# Nanobody design against FRMPD2

The target was human FERM and PDZ domain-containing protein 2 (FRMPD2).

Target sequence: RDLCVVLLNGQHLEVKCDVESTVGAVFNAVTSFANLEELTYFGLAYMKSKEFFFLDSETRLCKIAPEGWREQPQKTSMNTFTLFLRIKFFVSHYGLLQHSLTRHQFYLQLRKDILEERLYCNEEILLQLGVLALQAEFGNYPKEQVESKPYFHVEDYIPASLIERMTALRVQVEVSEMHRLSSALWGEDAELKFLRVTQQLPEYGVLVHQVFSEKRRPEEEMALGICAKGVIVYEVKNNSRIAMLRFQWRETGKISTYQKKFTITSSVTGKKHTFVTDSAKTSKYLLDLCSAQHGFNAQMG

Starting nanobody, numbered sequentially along the chain: EVQLVESGGGLVQPGGSLTLSCAASGFTFSDYALAWYRQAPGKKRELVAGITSGGSTVYMDSVKGRFTISRDNAKNSVYLQMNSLRAEDTAVYYCAKEFGYDYLTGTYYFDYWGQGTLVTVSS

Folding the sequences together gives this model.
């Protein structure tokens, strides 16, 4: 049987496996192909409703595969099995990463998350990050360039929502001018500066998942942001999220689940905060994700 | 609806053996940790043994080497094998399911939904 793993560089890797193979076996094959040595930050995830859900290494592929994948070896839209190599654990500073290839993977994911509007920041920072990505790929501004003549596609460096607000022409002119005036910076040095900027963002390393309010009727859309530092509770309106509550792990007494419900109890106040998820499996996943992020935080000291 | 049904309790002589069983339903059994608790007359409930979804076990000191917790994910069941029973093991035994994680103690904590099964160790 075949499955597709999407790497952070955009490459689609076809992996041959048994129907009884585990996620761990696929992970080992993929990370070996990519020559990754610092494996603890990475995981395999599936996508559901534009959200990534990380898989345990012992999970059997047949338990998560699309209908028909086990029975029919030929590829169809109904039996296409796709997993994603993603970063699950984000270090507080890129200097903690031992290998340049690992830092490059962090750069690739953060760049993709900016472009796909999974990680938010203001327009000035978005333009700065676009220029840094240009520098990483092209280095200096082209010597024989006519200022109005494009040498890059704005969509590859700037998120669609900003292009819509500023227009493609204005974005192209602004990014080109910033690139022309920038200090010489190329390759890994530009990527490190990109990482330095993104690691300062409030939502750096935050894994966001949709939930709903238990107490408000009708149920309002909310989100939980789970990261090394703790849990962030968001209210979601008009495709915009606003942080309402933050729990550092030391302020978190207990997390519990019951069926579709996920409850955080504050160790400071004793107050319980309950959210509704789409399934008992999602509630359990979120509890386990919190536990994993808490454990990672303890290791970083 | 989560259900935990304990069985296998009874009267046994000191030094004897007994196997408790717990049938579970209403949740994905293999995803959760399970535990056995007991409560002797006039005493608070105490954790006897626990087993994680991955099979790692923990025991209270007084039962180490005498009791064994195990699970069968195909049968949605958890077991407590009790050997070398003593009078102080007399209690109602409760099966419990992982309810959450306690960040102050750094451990999972459990809840129980069954009536328990009585174990009496007496000559």
């Amino acid at each position: 049987r075949d499955l597709c793993v999407v790497l952070l560089n955009g490459q689609h890797l076809e992996v041959k496996c048994d129907v009884e193979s585990t996620v761990g076996a696929v992970f080992n094959a993929v990370t070996s192909f990519a020559n990754l040595e610092e494996l603890t930050y990475f995981g395999l995830a599936y996508m559901k409703s534009k959200e990534f859900f990380f898989l345990d290494s012992e999970t059997r592929l047949c338990k998560i595969a699309p209908e028909g994948w086990r029975e029919q070896p030929q590829k169809t839209s109904m039996n296409t099995f796709t997993l994603f190599l993603r970063i699950k654990f984000f270090v507080s500073h890129y200097g903690l990463l031992q290998h340049s290839l690992t830092r490059h993977q962090f750069y690739l994911q953060l760049r993709k998350d900016i472009l796909e509007e999974r990680l938010y920041c203001n327009e000035e920072i978005l333009l700065q990050l676009g220029v840094l990505a240009l520098q990483a790929e092209f280095g200096n501004y082209p010597k024989e360039q006519v200022e109005s003549k494009p040498y890059f596609h704005v969509e590859d460096y700037i998120p669609a929502s900003l292009i819509e607000r500023m227009t493609a022409l204005r974005v192209q002119v602004e990014v080109s001018e910033m690139h022309r005036l920038s200090s010489a910076l190329w390759g890994e040095d530009a990527e490190l500066k990109f990482l330095r900027v993104t690691q300062q963002l409030p939502e750096y390393g935050v894994l966001v998942h949709q939930v709903f309010s238990e107490k408000r009727r009708p149920e309002e859309e909310m989100a939980l942001g789970i990261c090394a530092k703790g849990v962030i509770v968001y209210e979601v309106k008009n495709n915009s999220r606003i942080a309402m509550l933050r729990f550092q792990w030391r302020e978190t007494g207990k997390i519990s689940t019951y069926q579709k419900k996920f409850t955080i109890t504050s160790s400071v106040t004793g107050k319980k905060h309950t959210f509704v998820t789409d399934s008992a499996k999602t509630s359990k996943y979120l509890l386990d994700l919190c536990s994993a992020q808490h454990g990672f935080n303890a290791q970083m000291g | 609806e989560v259900q935990l049904v304990e069985s296998g309790g009874g009267l046994v002589q000191p030094g004897g053996s007994l196997t408790l069983s717990c049938a579970a339903s209403g949740f994905t059994f293999s995803d959760y940790a399970l535990a056995w608790y007991r409560q002797a007359p006039g005493k608070k409930r105490e954790l006897v043994a626990g087993i994680t979804s991955g099979g790692s076990t923990v025991y209270m000191d007084s039962v180490k080497g005498r009791f064994t917790i195990s699970r069968d994910n195909a049968k949605n069941s958890v077991y407590l094998q009790m050997n070398s029973l003593r009078a102080e093991d007399t209690a109602v035994y409760y099966c419990a399911k992982e309810f959450g994680y306690d960040y102050l103690t750094g451990t999972y904590y459990f809840d129980y939904w069954g009536q328990g099964t009585l174990v009496t160790v007496s000559s």

All structures and binding outcomes here were computed, and none was measured in an experiment.

Trial 1. The swap p.Thr107Glu made predicted binding weaker. Thr107, in the binder's CDR3 loop, had no lasting contact with the target, and with glutamate there the nanobody could not be placed reliably. The contacts therefore did not explain the loss, and the starting design was kept.

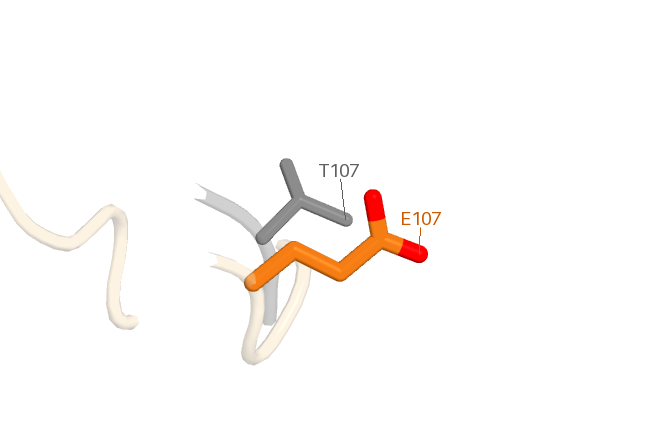
The p.Thr107Glu site, with the old side chain gray and the new one orange; target residues, blue in the close-ups, were too distant to draw here. Only one of the repeated predictions is pictured each time, with dashes for its possible hydrogen bonds; the discussion ignores those that don't recur across predictions.

Trial 2. What p.Asp102Tyr did was sharply reduce predicted binding. Asp102 in CDR3 had rested against target Lys254, whereas the tyrosine variant had no dependable pose. A small acidic side chain may have suited that lysine better than a bulky ring. The swap was dropped.

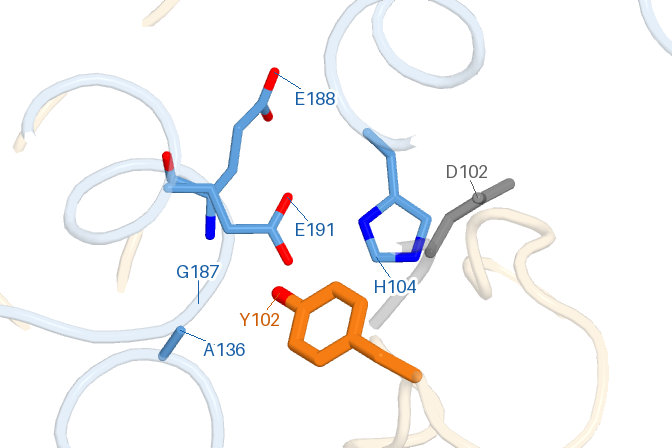
The p.Asp102Tyr swap, with the old binder laid onto the new pose, and target His104, Ala136, Gly187, Glu188 and Glu191.

Trial 3. Judged against the best design so far, the p.Tyr103Ile + p.Thr107Glu variant had a much firmer modelled hold. In CDR3, Ile103 kept the tyrosine's packing against target Trp249, Thr252, Gly253 and His294 and its backbone hydrogen bond to Gly253, but gave up Lys254 and Ile255. Binder Glu107 found no steady partner. Elsewhere, binder Tyr108 gained contact with target Ser291, and binder Tyr112 with target Tyr258. Since p.Thr107Glu alone had hurt, the gain probably came from isoleucine, whose smaller hydrophobic side chain may have let the loop settle better. Both swaps were carried forward.

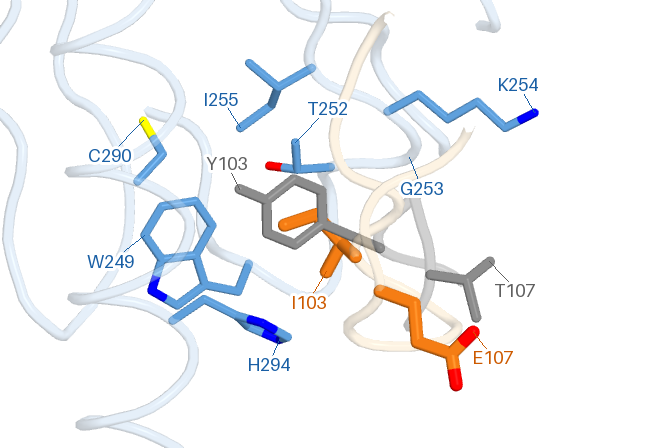
The p.Tyr103Ile + p.Thr107Glu swaps, with target Trp249, Thr252, Gly253, Lys254, Ile255 and His294.

Trial 4. For p.Ile103Ser, the predicted binding outlook was negative. The nanobody adopted a different pose, in which residue 103 left the patch around target Trp249 and His294, hydrogen-bonded to the backbone of target Thr257 and lay against Tyr258. Serine was probably too small and polar to anchor the loop among the aromatic rings of the original patch. Ile103 stayed.

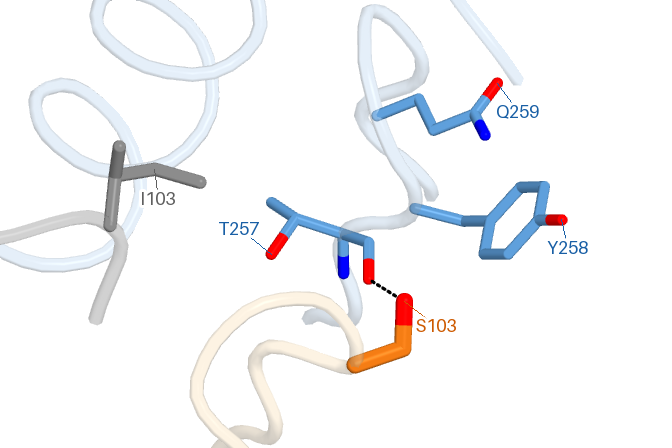
The p.Ile103Ser swap, with the old binder laid onto the new pose, and target Thr257, Tyr258 and Gln259.

Trial 5. With p.Leu104Phe + p.Glu107Thr, the nanobody was predicted to bind about as tightly as the best design so far. CDR3 residue 104 only grazed target Gly253, whether leucine or phenylalanine, and neither side chain at binder position 107 engaged the target. The added ring apparently had little to lean on. Neither swap was kept.

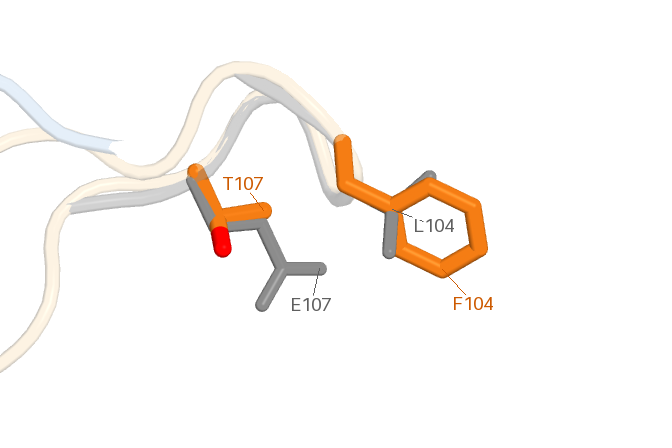
The p.Leu104Phe + p.Glu107Thr swaps, with no target residue near enough to draw.

Trial 6. Together, p.Ile103Tyr + p.Gly106Glu + p.Glu107Gly made computed binding weaker. Binder Tyr103 regained target Lys254 and Ile255, but binder Tyr101 lost its packing against target Ser291 and His294 and its hydrogen bond to that histidine. Binder residue 106 still only brushed target His294, and 107 remained out of contact. The larger ring at 103 may have disturbed Tyr101, although moving a glycine could also have reshaped the loop. All three swaps were discarded.

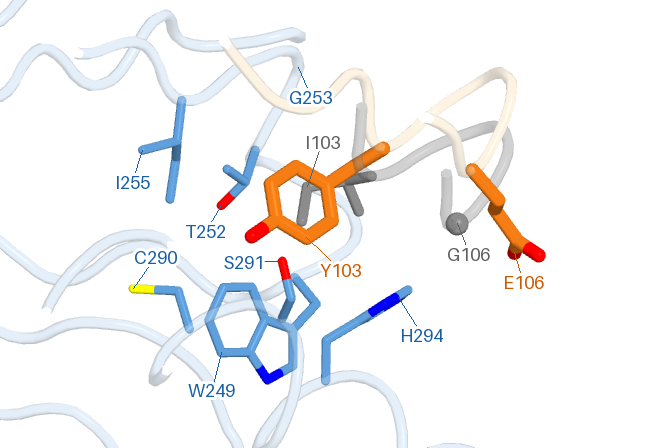
The p.Ile103Tyr + p.Gly106Glu swaps, with target Trp249, Thr252, Gly253, Ile255, Ser291 and His294.

Trial 7. The effect of p.Phe99Thr + p.Leu104Glu was to boost predicted binding. In CDR3, Thr99 kept the backbone hydrogen bond to target Thr257 while losing the phenylalanine's contact with target Ser256. Binder Glu104, like the leucine, hardly reached target Gly253. Polar side chains may have suited these lightly packed positions, but the contacts did not explain the gain, and neither swap could be credited alone. Both were carried forward.

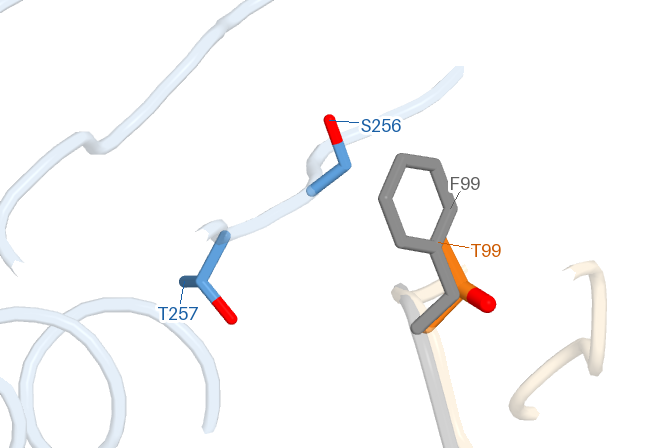
The p.Phe99Thr swap, with target Ser256 and Thr257.

Trial 8. Compared with the best design so far, the p.Ala33Arg variant's modelled grip was neither firmer nor looser. Ala33 in CDR1 had made no stable contact, while arginine formed a salt bridge with target Asp288 and also came near the positive charge of target Lys284. Binder Glu98 gained packing against that lysine, and binder Tyr101 against target Leu287. Attraction and repulsion may have roughly cancelled, and the variant was not adopted.

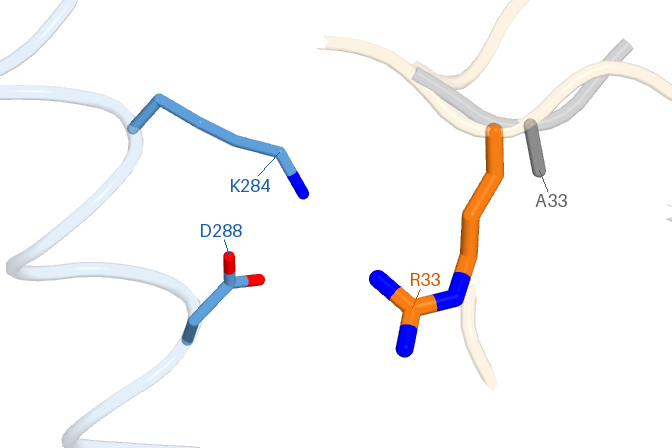
The p.Ala33Arg swap, with target Lys284 and Asp288.

Trial 9. The computed outlook for p.Thr99Phe + p.Ile103Ser + p.Glu104Phe was strongly negative. The pose changed: binder Phe99 moved onto target Trp249, Ile255, Cys290, Ser291 and His294, and its backbone bond shifted from target Thr257 to Ile255. Binder Ser103 left the Trp249 patch to bond with target Thr257, and binder Phe104 had no consistent contact. As in trial 4, serine at 103 accompanied a displaced loop, which suggested a lost hydrophobic anchor, though the other swaps may have contributed. None was kept.

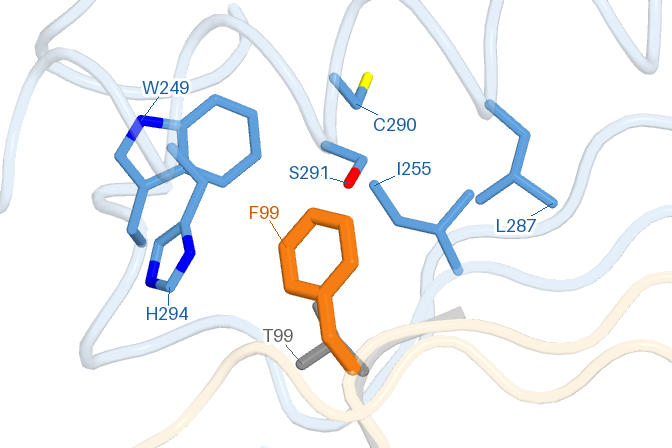
The p.Thr99Phe swap, with the old binder laid onto the new pose, and target Trp249, Ile255, Leu287, Cys290, Ser291 and His294.

Trial 10. With p.Ala33Arg + p.Ile103Val, the nanobody was expected to bind slightly more tightly. Val103 retained the isoleucine's contacts and added target Ile255. Binder Arg33 again bridged to target Asp288 near Lys284, the extra packing by binder Glu98 and Tyr101 returned, and binder Glu104 settled against target Gly253. Because p.Ala33Arg alone had been neutral, the small gain probably reflected a better fit of valine, at least alongside Arg33. Both swaps were carried forward.

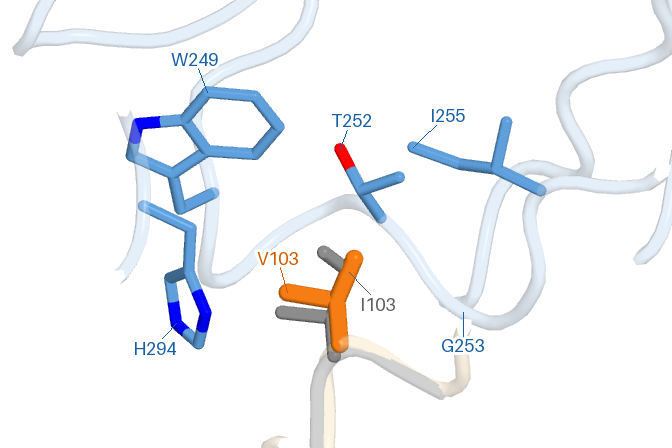
The p.Ile103Val swap, with target Trp249, Thr252, Gly253, Ile255 and His294.

Trial 11. The pair p.Gly50Ala + p.Glu107Thr made essentially no difference to predicted binding. Neither position 50 in CDR2 nor 107 in CDR3 held a contact with the target before or after, which probably explained the tolerance. The best design so far was unchanged.

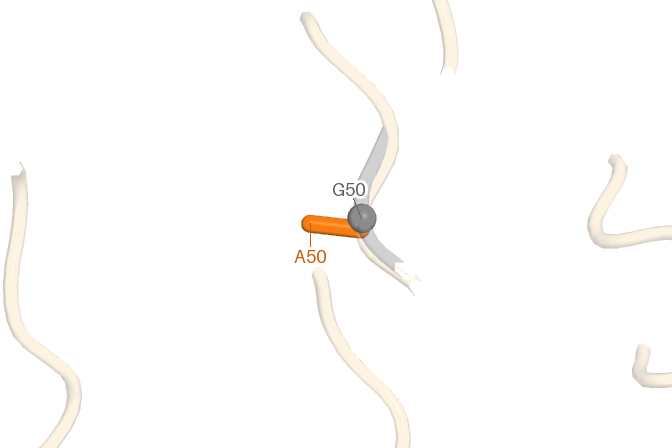
The p.Gly50Ala swap, with no target residue close enough to show.

Trial 12. What p.Glu98Met + p.Val103Ile + p.Glu107Thr did was greatly reduce modelled binding. In CDR3, Met98 lay against target Lys284 and Leu287 but could not replace the glutamate's salt bridge to Lys284. Binder Ile103 lacked valine's contact with target Ile255, and position 107 stayed unengaged. Binder Asp31 switched its salt bridge from target Lys281 to Lys63, and binder Glu104 lost its packing against target Gly253. The other two swaps had seemed to matter little earlier, so losing the charge at 98 was the likeliest cause, although it was not tested alone. The swaps were rejected.

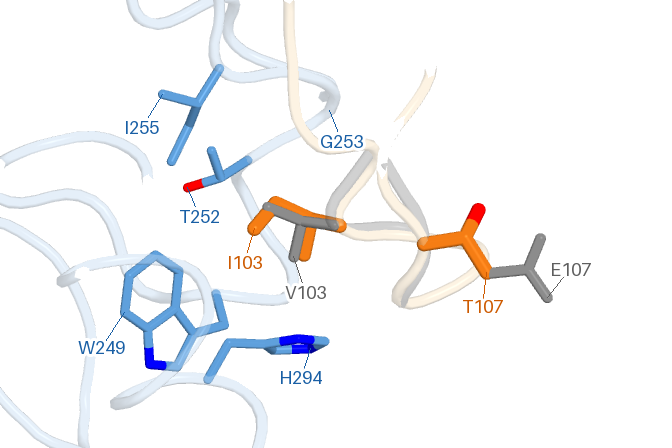
The p.Val103Ile + p.Glu107Thr swaps, with target Trp249, Thr252, Gly253, Ile255 and His294.

Trial 13. Set against the best design so far, the p.Gly54His variant had much the same predicted hold. Gly54 in CDR2 had only skimmed target Glu58, whereas histidine lay against target Asp56 and Glu58 and hydrogen-bonded to Asp56. These polar contacts may only have repaid the cost of displacing water from the acidic patch. Gly54 was retained.

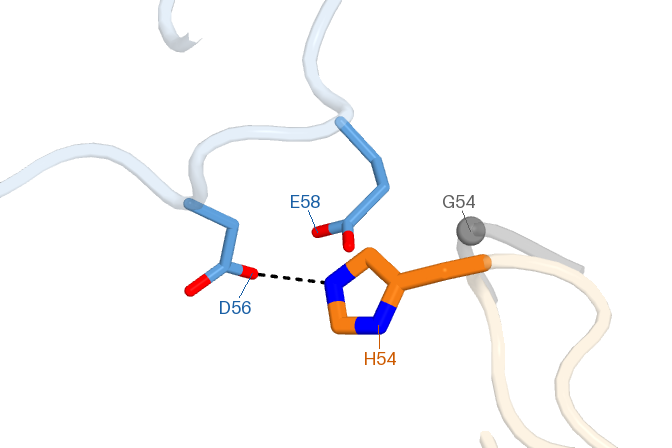
The p.Gly54His swap, with target Asp56 and Glu58.

Trial 14. For p.Ser53His + p.Glu107Lys + p.Phe110Tyr, the predicted outlook was neutral. In CDR2, His53 packed against and hydrogen-bonded to target Asp56, where serine had had no regular partner. CDR3 positions 107 and 110 stayed out of steady contact. Binder Asp31 gained a salt bridge to target Lys63, while binder Arg33 lost its bridge to target Asp288, so gains and losses may have balanced. The swaps were not kept.

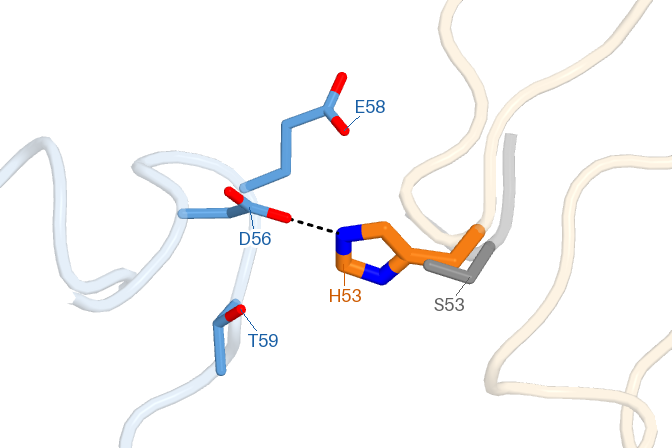
The p.Ser53His swap, with target Asp56, Glu58 and Thr59.

Trial 15. With p.Gly50Tyr + p.Glu107Lys, the nanobody was computed to bind much like the best design so far. Neither binder position engaged the target before or after, which was probably why a large ring and a reversed charge had so little effect. Neither swap was carried forward.

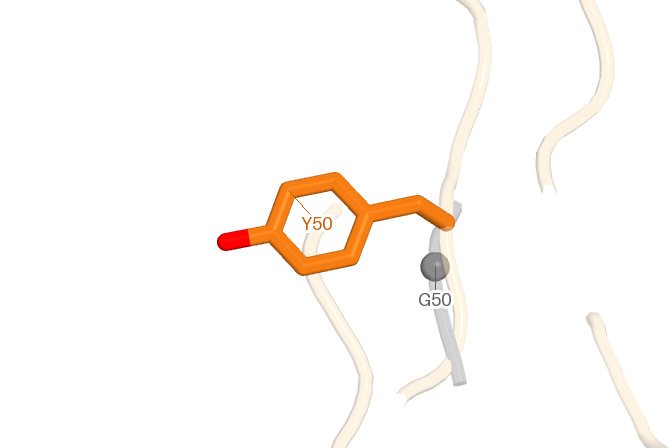
The p.Gly50Tyr swap, with no target residue within drawing distance.

The best design overall came from trial 10 and carried p.Ala33Arg + p.Phe99Thr + p.Tyr103Val + p.Leu104Glu + p.Thr107Glu. Its interface was modelled with confidence, and it was predicted to bind far better than the starting nanobody.

Final sequence: EVQLVESGGGLVQPGGSLTLSCAASGFTFSDYRLAWYRQAPGKKRELVAGITSGGSTVYMDSVKGRFTISRDNAKNSVYLQMNSLRAEDTAVYYCAKETGYDVETGEYYFDYWGQGTLVTVSS

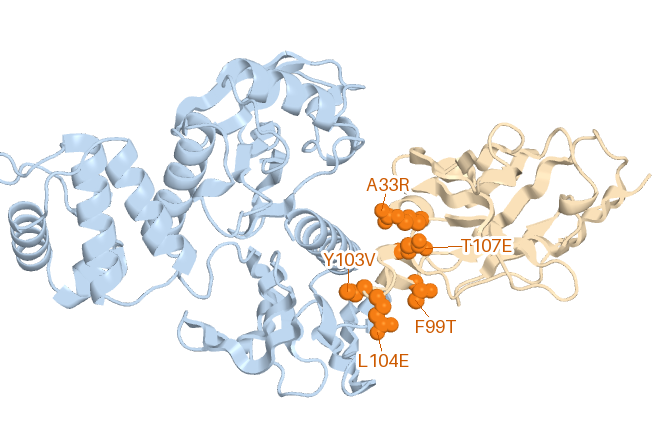
The whole final complex, with the target pale blue, the binder pale orange and the side chains that differ from the start as orange spheres.

The predictions favored an interface carried by CDR3, with the backbone of binder residues 99, 101 and 103 hydrogen-bonded to target Thr257, Ile255 and Gly253, respectively. Position 103 did best with a compact, branched hydrophobic side chain, valine or isoleucine, against target Trp249 and His294. Binder Tyr101 and Tyr108 covered the target helix around Leu287 and Ser291, while polar residues served well at binder positions 99 and 104. Acidic binder residues faced target lysines: Asp31 met Lys281, Glu98 met Lys284 and Asp102 met Lys254.

The predictions argued against serine or tyrosine at binder position 103, tyrosine at 102 and, less directly, removing the charge at 98. Extra CDR2 contacts with target Asp56 and Glu58 brought no clear predicted benefit, and neither did larger residues at binder position 50 or further changes at 107.